Client: What surface does this minibinder cover on its target, a DUF86 domain-containing protein?

The target sequence is: MSRSTPELLSEALVHLELASSYAGVDDLDQLVIDAICMRLSAGIEVLARLDPNARSRLFGGNWQFMWGMRNRIAHGYLMVDSDIVQQTIETDLPDIVRAVKRELSGV

The starting binder is: MSELKKKVKEYLEDKSLDVQFDIILAMYRGKSPKGKEILKEMGLEDVPEEEAKEVAVELAKEFNERKDQ

Predicted complex (target, then binder):
Amino acid sequence: MSRSTPELLSEALVHLELASSYAGVDDLDQLVIDAICMRLSAGIEVLARLDPNARSRLFGGNWQFMWGMRNRIAHGYLMVDSDIVQQTIETDLPDIVRAVKRELSGV
Amino acid sequence: MSELKKKVKEYLEDKSLDVQFDIILAMYRGKSPKGKEILKEMGLEDVPEEEAKEVAVELAKEFNERKDQ
């Protein structure tokens, strides 16, 4: 019925690494920004299915800002502020990916 | 409630929900140019970074609970 923690982490990682990859392209036009937002939102939604204790262990208080970003994306922003997206990619996403990878390797 | 949290909530009361989240996020990120600018606008530039982050987490949790309703 529910997916296991490793399955959820692996699925989220696919989305999150795509978001990171898209941010590396030469021209971050609005189409690329939208693709990044889609991948961030999808990845965060998968992580929301984790047991709350596991989610708290992995992300601590940062989870609130991850979920807040997903809510901002989901509520129909026609154009998400590219500065906020870029800050998320540069500041938060590496730590999120690292935490997920560490948990997968420590099984 | 801490005095810092009370001051920030009063500052946020007349802002749109998107602006409220942006301010709370800027408090959490602290070191960013936007974070420093927003803390200065609130008169809170001297607040220890860790205290500002802790309050930002509390406010983000409350903000998300309202959006989830």

Consultant: It covers a helical face around target Phe65, Trp67, Gly68 and Arg72, mainly using its second and fourth helices. All structures and outcomes here are computed predictions, plausible but unverified.

Client: Round one changes binder phenylalanine 63, which has no steady target contact, to tyrosine. Does this outperform the start?

Consultant: Yes, predicted binding is far better, making it the current lead. Tyr63 rests against target Gly68 and Asn71 and hydrogen-bonds to the Arg72 backbone. The hydroxyl probably lets the ring reach across the gap.

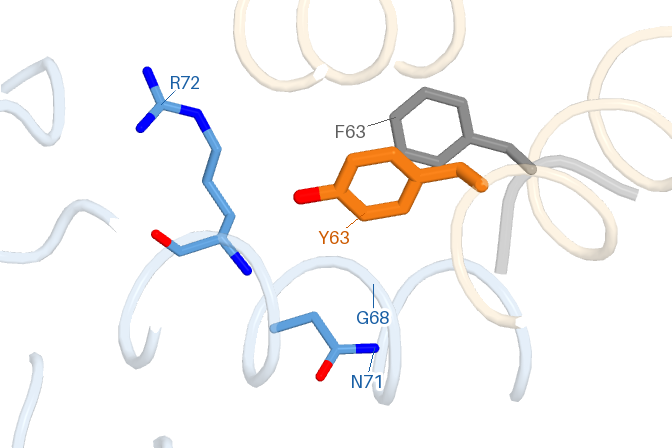
Phenylalanine 63 to tyrosine beside target Gly68, Asn71 and Arg72, with the old side chain gray, the new orange and the target blue. The close-ups each come from a single predicted structure, whose polar contacts are dashed; only those that persist from model to model count as bonds in the text.

Client: Next come isoleucine 24 to leucine and lysine 67 to isoleucine. The first touches target Phe65, the second Asn71 and His75. Would this outcompete the current lead?

Consultant: Yes, it is predicted to, and both mutations carry forward. Both positions keep their partners, while binder Tyr28 gains a hydrogen bond to target Asn62 and binder Tyr63 loses its own. Better nonpolar fit is plausible, but neither mutation earns separate credit.

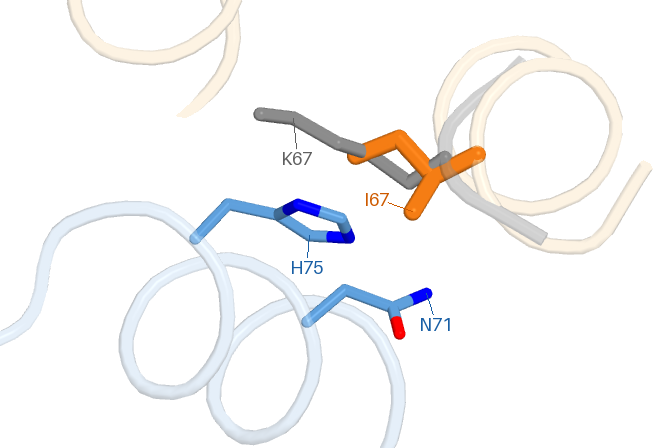
Lysine 67 to isoleucine beside target Asn71 and His75.

Client: Binder Ala60 sits against target Gln64 and Phe65. Is alanine 60 to lysine tolerated without loss of affinity?

Consultant: No, predicted affinity falls sharply. Lysine keeps those neighbors, but binder Tyr63 leaves target Gly68, suggesting that a long, charged side chain crowds this spot.

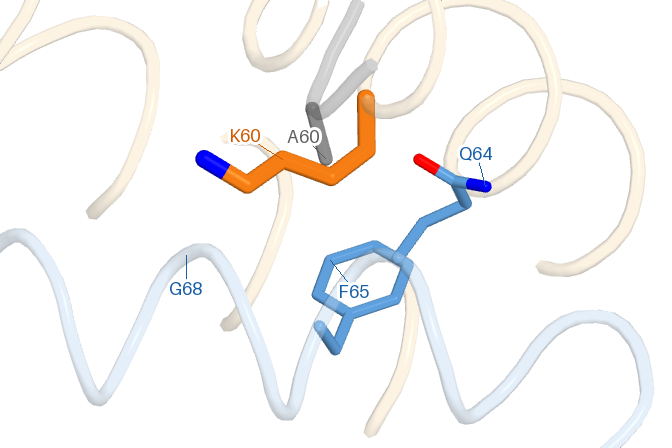
Alanine 60 to lysine beside target Gln64, Phe65 and Gly68.

Client: Binder Lys61 touches target Gln64, while binder Asn64 hydrogen-bonds to target Gln64, Gly68 and Asn71 and touches Trp67. Which way does binding move with lysine 61 to asparagine and asparagine 64 to leucine?

Consultant: Steeply downward, in the prediction. Asn61 gains a hydrogen bond to target Gln64, but Leu64 only rests against target Gln64 and Trp67. Losing the polar network probably hurts, though the pairing leaves that uncertain.

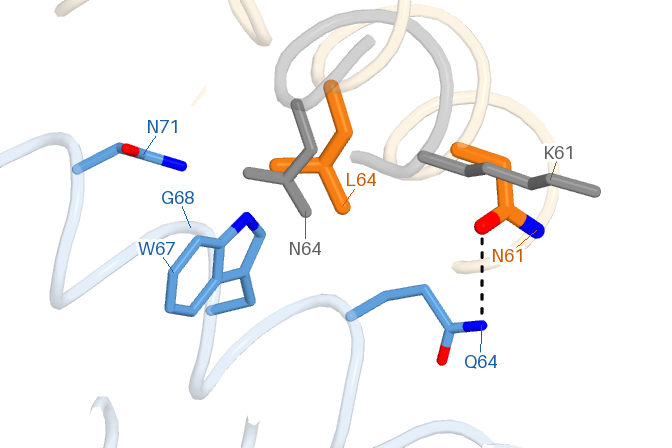
Asparagine 64 to leucine and lysine 61 to asparagine beside target Gln64, Trp67, Gly68 and Asn71.

Client: Binder Arg29 hydrogen-bonds to target Gln87 and Thr88 and forms a salt bridge with Asp92; binder Ile67 touches target Asn71 and His75. Do arginine 29 to alanine and isoleucine 67 to valine improve or spoil binding?

Consultant: Neither, by the prediction, so the current lead stays. Ala29 only grazes target Gln87, and valine keeps both contacts. Arginine's bonds may barely repay the cost of immobilizing it and shedding water.

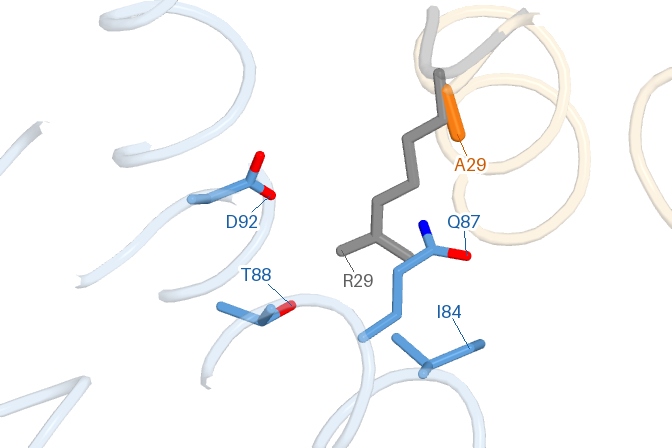
Arginine 29 to alanine beside target Ile84, Gln87, Thr88 and Asp92.

Client: Binder Leu24 touches target Phe65, and binder Asp68 hydrogen-bonds to target Trp67 and Asn71. Does leucine 24 to valine with aspartate 68 to histidine outperform the current lead?

Consultant: No, it is predicted to underperform. Valine still reaches target Phe65, but histidine merely brushes Trp67. The lost hydrogen bonds, valine's shorter reach, or both could be responsible.

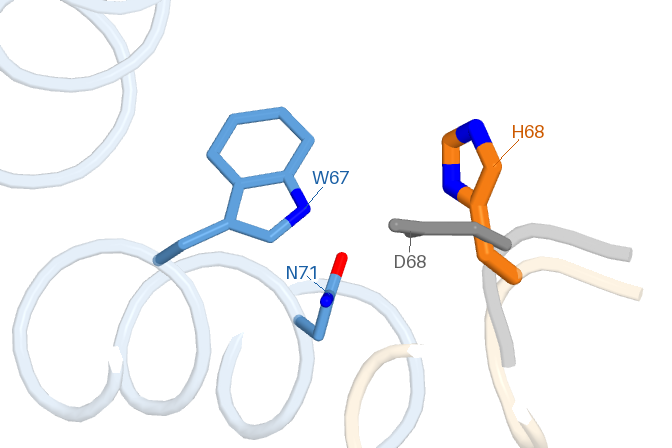
Aspartate 68 to histidine beside target Trp67 and Asn71.

Client: Binder Phe21 lies against target Phe65, Gly68, Met69 and Arg72; binder Asp22 pairs with target Arg72 and touches Ile84. Would phenylalanine 21 to asparagine with aspartate 22 to serine outcompete the current lead?

Consultant: No, it would be expected to lose. Both replacements hardly reach the target, so the likely cost is some combination of aromatic packing and the salt bridge.

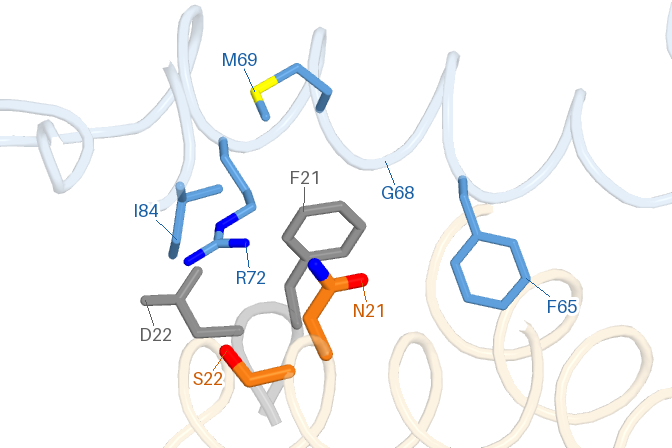
Phenylalanine 21 to asparagine and aspartate 22 to serine beside target Phe65, Gly68, Met69, Arg72 and Ile84.

Client: Binder Val57 touches target Gly61 and Phe65, and binder Tyr63 touches target Gly68. Are valine 57 to phenylalanine and tyrosine 63 to histidine tolerated?

Consultant: No, much of the modelled affinity is lost. Phe57 trades target Phe65 for Gln64, His63 has no steady contact, and binder Leu24 and Ala56 lose target Phe65. Crowding at 57 and shortening at 63 may both contribute.

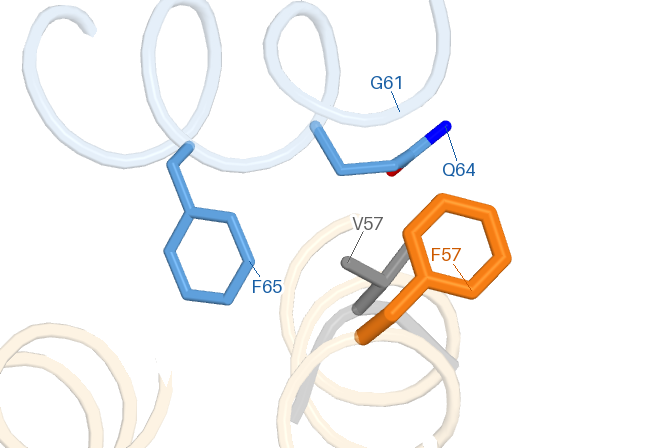
Valine 57 to phenylalanine beside target Gly61, Gln64 and Phe65.

Client: Binder Tyr28 touches target Phe65 and hydrogen-bonds to Asn62. Where does binding move with tyrosine 28 to phenylalanine?

Consultant: Predicted binding stays about flat, and the current lead remains. The ring still meets both residues, suggesting the hydroxyl is dispensable.

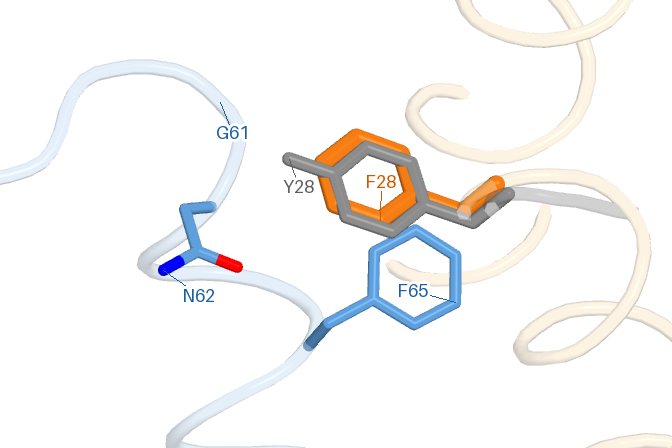
Tyrosine 28 to phenylalanine beside target Gly61, Asn62 and Phe65.

Client: Binder Asn64 bonds to target Gln64, Gly68 and Asn71, alongside Trp67. Does asparagine 64 to valine alone improve or spoil binding?

Consultant: It spoils predicted binding badly. Only the target Trp67 contact survives at this position. Valine's side chain cannot hydrogen-bond, which points to the amide as an anchor.

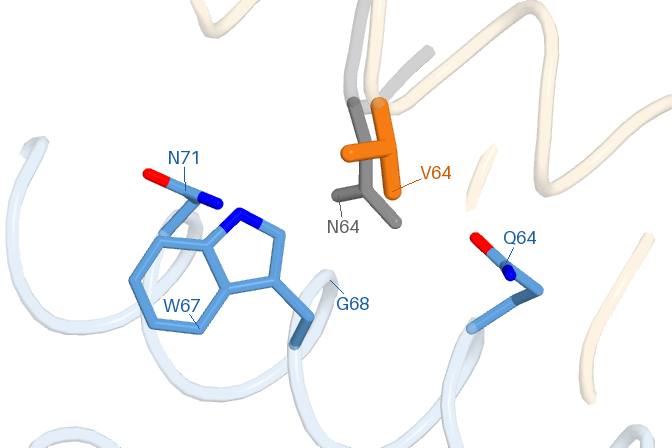
Asparagine 64 to valine beside target Gln64, Trp67, Gly68 and Asn71.

Client: This round pairs arginine 29 to asparagine with isoleucine 67 to valine. Arginine engages target Gln87, Thr88 and Asp92; isoleucine meets Asn71 and His75. Does the pair outperform the current lead?

Consultant: Yes, in the prediction, and both carry forward. Asn29 hydrogen-bonds to target Thr91 and Asp92, while valine keeps isoleucine's partners. The earlier alanine variant also had valine and only tied, so asparagine makes the difference, perhaps by bonding with less flexibility to lose than arginine.

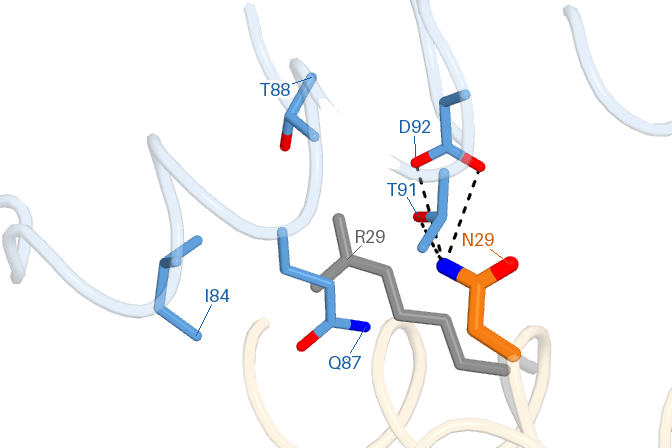
Arginine 29 to asparagine beside target Gln87, Thr88, Thr91 and Asp92.

Client: Binder Asp22 meets target Arg72 and Ile84, and binder Tyr63 meets target Gly68. Would aspartate 22 to threonine with tyrosine 63 to phenylalanine outcompete the current lead?

Consultant: No, it is expected to lose heavily. Threonine keeps target Ile84 but forfeits the salt bridge, and phenylalanine makes no lasting contact. Round one suggests the missing hydroxyl matters; threonine's share is unclear.

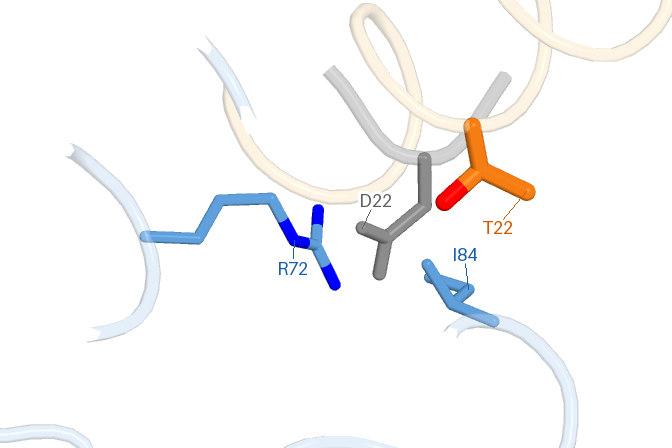
Aspartate 22 to threonine beside target Arg72 and Ile84.

Client: Binder Phe21 nestles among target Phe65, Gly68, Met69 and Arg72. Is phenylalanine 21 to isoleucine tolerated?

Consultant: No, computed affinity drops greatly. The binder adopts a different pose, with Ile21 against target Tyr22, Ala35, Met38 and Arg39. The flat ring probably helps hold the original placement.

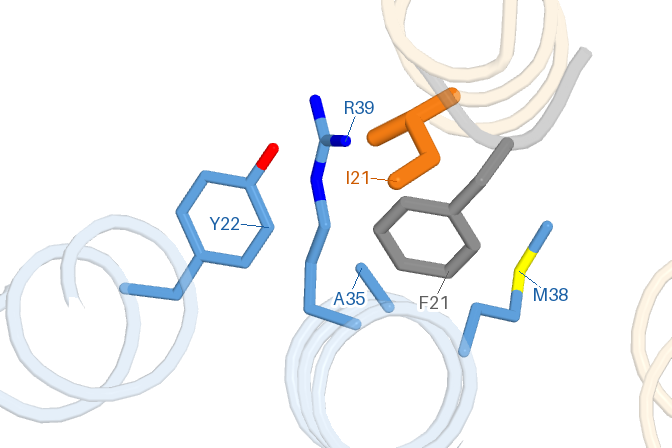
Phenylalanine 21 to isoleucine beside target Tyr22, Ala35, Met38 and Arg39, with the old binder laid onto the new pose.

Client: Binder Leu24 contacts target Phe65, and binder Asp68 bonds to target Trp67 and Asn71. Which direction does binding take with leucine 24 to valine and aspartate 68 to asparagine?

Consultant: Far downward, as modelled. Valine keeps its contact, but asparagine only skims both partners. A carboxylate may accept those hydrogen bonds better, although valine accompanies both replacements of Asp68 and could share the blame.

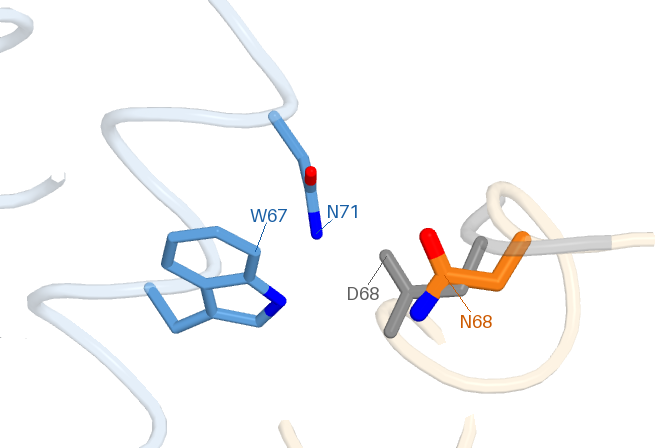
Aspartate 68 to asparagine beside target Trp67 and Asn71.

Client: Binder Leu24 and Leu25 both touch target Phe65. Do leucine 24 to methionine and leucine 25 to methionine improve or spoil binding?

Consultant: They tend to spoil predicted binding. Both keep that contact, and Met25 adds target Met69 and Thr88. The contacts don't explain the loss; methionine's flexibility might.

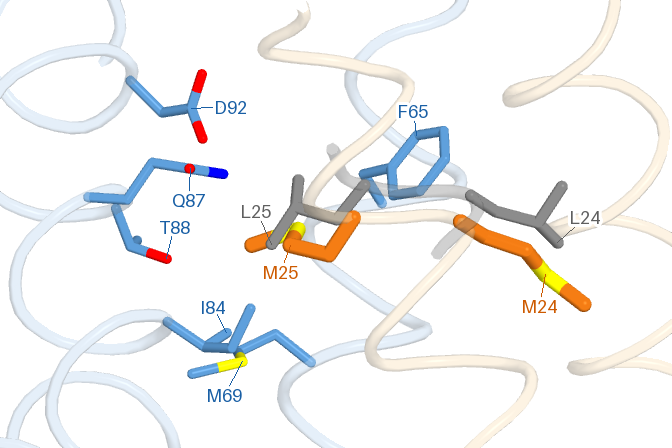
Leucines 24 and 25 to methionine near target Phe65, Met69 and Thr88.

Client: Binder Tyr28 touches target Asn62 and Phe65; binder Val57 touches target Gly61 and Phe65. Does tyrosine 28 to phenylalanine with valine 57 to isoleucine outperform the current lead?

Consultant: No, they are predicted to perform alike, so neither mutation is kept. The contacts persist, suggesting room for one extra carbon at 57.

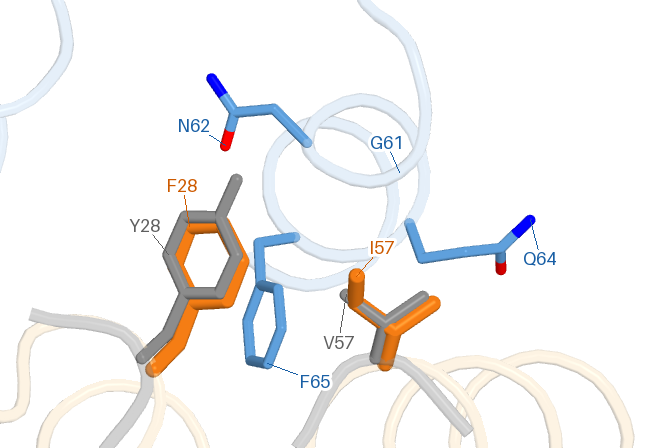
Valine 57 to isoleucine and tyrosine 28 to phenylalanine beside target Gly61, Asn62, Gln64 and Phe65.

Client: Would phenylalanine 21 to serine, replacing the ring against target Phe65, Gly68, Met69 and Arg72, outcompete the current lead?

Consultant: No, it is predicted to lose by a wide margin. Serine scarcely reaches target Arg72, and binder Asp22, Ala56 and Ala60 each lose a contact. Removing the ring apparently loosens the surrounding interface.

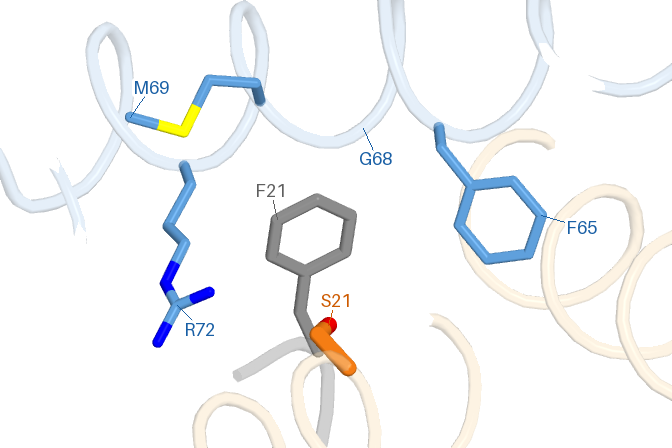
Phenylalanine 21 to serine beside target Phe65, Gly68, Met69 and Arg72.

Client: Binder Leu24 rests on target Phe65, and binder Asn64 bonds to target Gln64, Gly68 and Asn71. Are leucine 24 to proline and asparagine 64 to serine tolerated?

Consultant: No, predicted binding is far worse. No reliable placement emerges, so contacts cannot be read. Proline may disrupt the helix, and serine may be too short for asparagine's network.

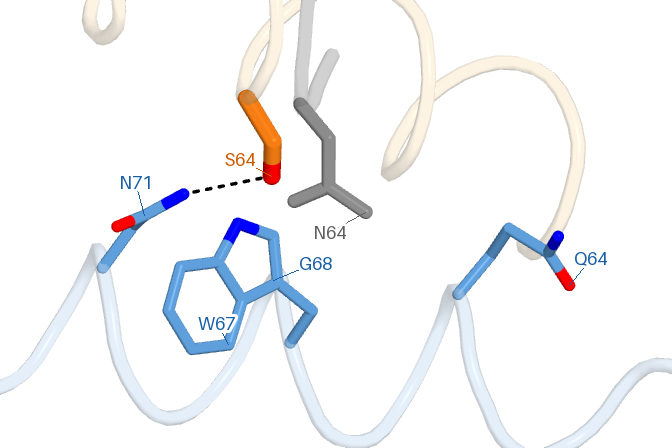
Asparagine 64 to serine with target Gln64, Trp67, Gly68 and Asn71.

Client: Which design is best overall?

Consultant: The one from round eleven, predicted to bind far better than the start. It carries Leu24, Asn29, Tyr63 and Val67.

Its sequence is: MSELKKKVKEYLEDKSLDVQFDILLAMYNGKSPKGKEILKEMGLEDVPEEEAKEVAVELAKEYNERVDQ

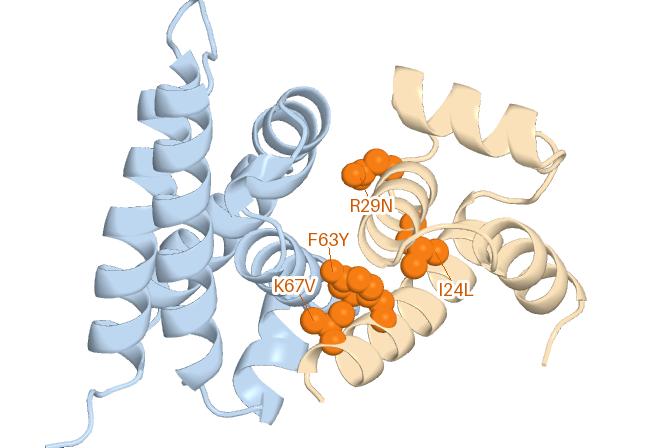
The final complex, with the target pale blue, the binder pale orange and side chains that differ from the start as orange spheres.

Client: What does this target want from a binder?

Consultant: The predictions favor a nonpolar cluster around target Phe65: binder Phe21, leucines at 24 and 25, either tyrosine or phenylalanine at 28, valine or isoleucine at 57, and a small Ala60. Around it, they favor binder Tyr63 reaching target Gly68, binder Asn64 bonding to the target helix, and binder Asn29 meeting target Thr91 and Asp92. Binder aspartates at 22 and 68 and a branched nonpolar residue at 67 also look suitable, though, as with the leucines, the evidence comes from paired mutations.

They disfavor removing the ring at 21, shortening Tyr63, putting a long charged residue at 60, or replacing the amide at 64 with a nonpolar side chain.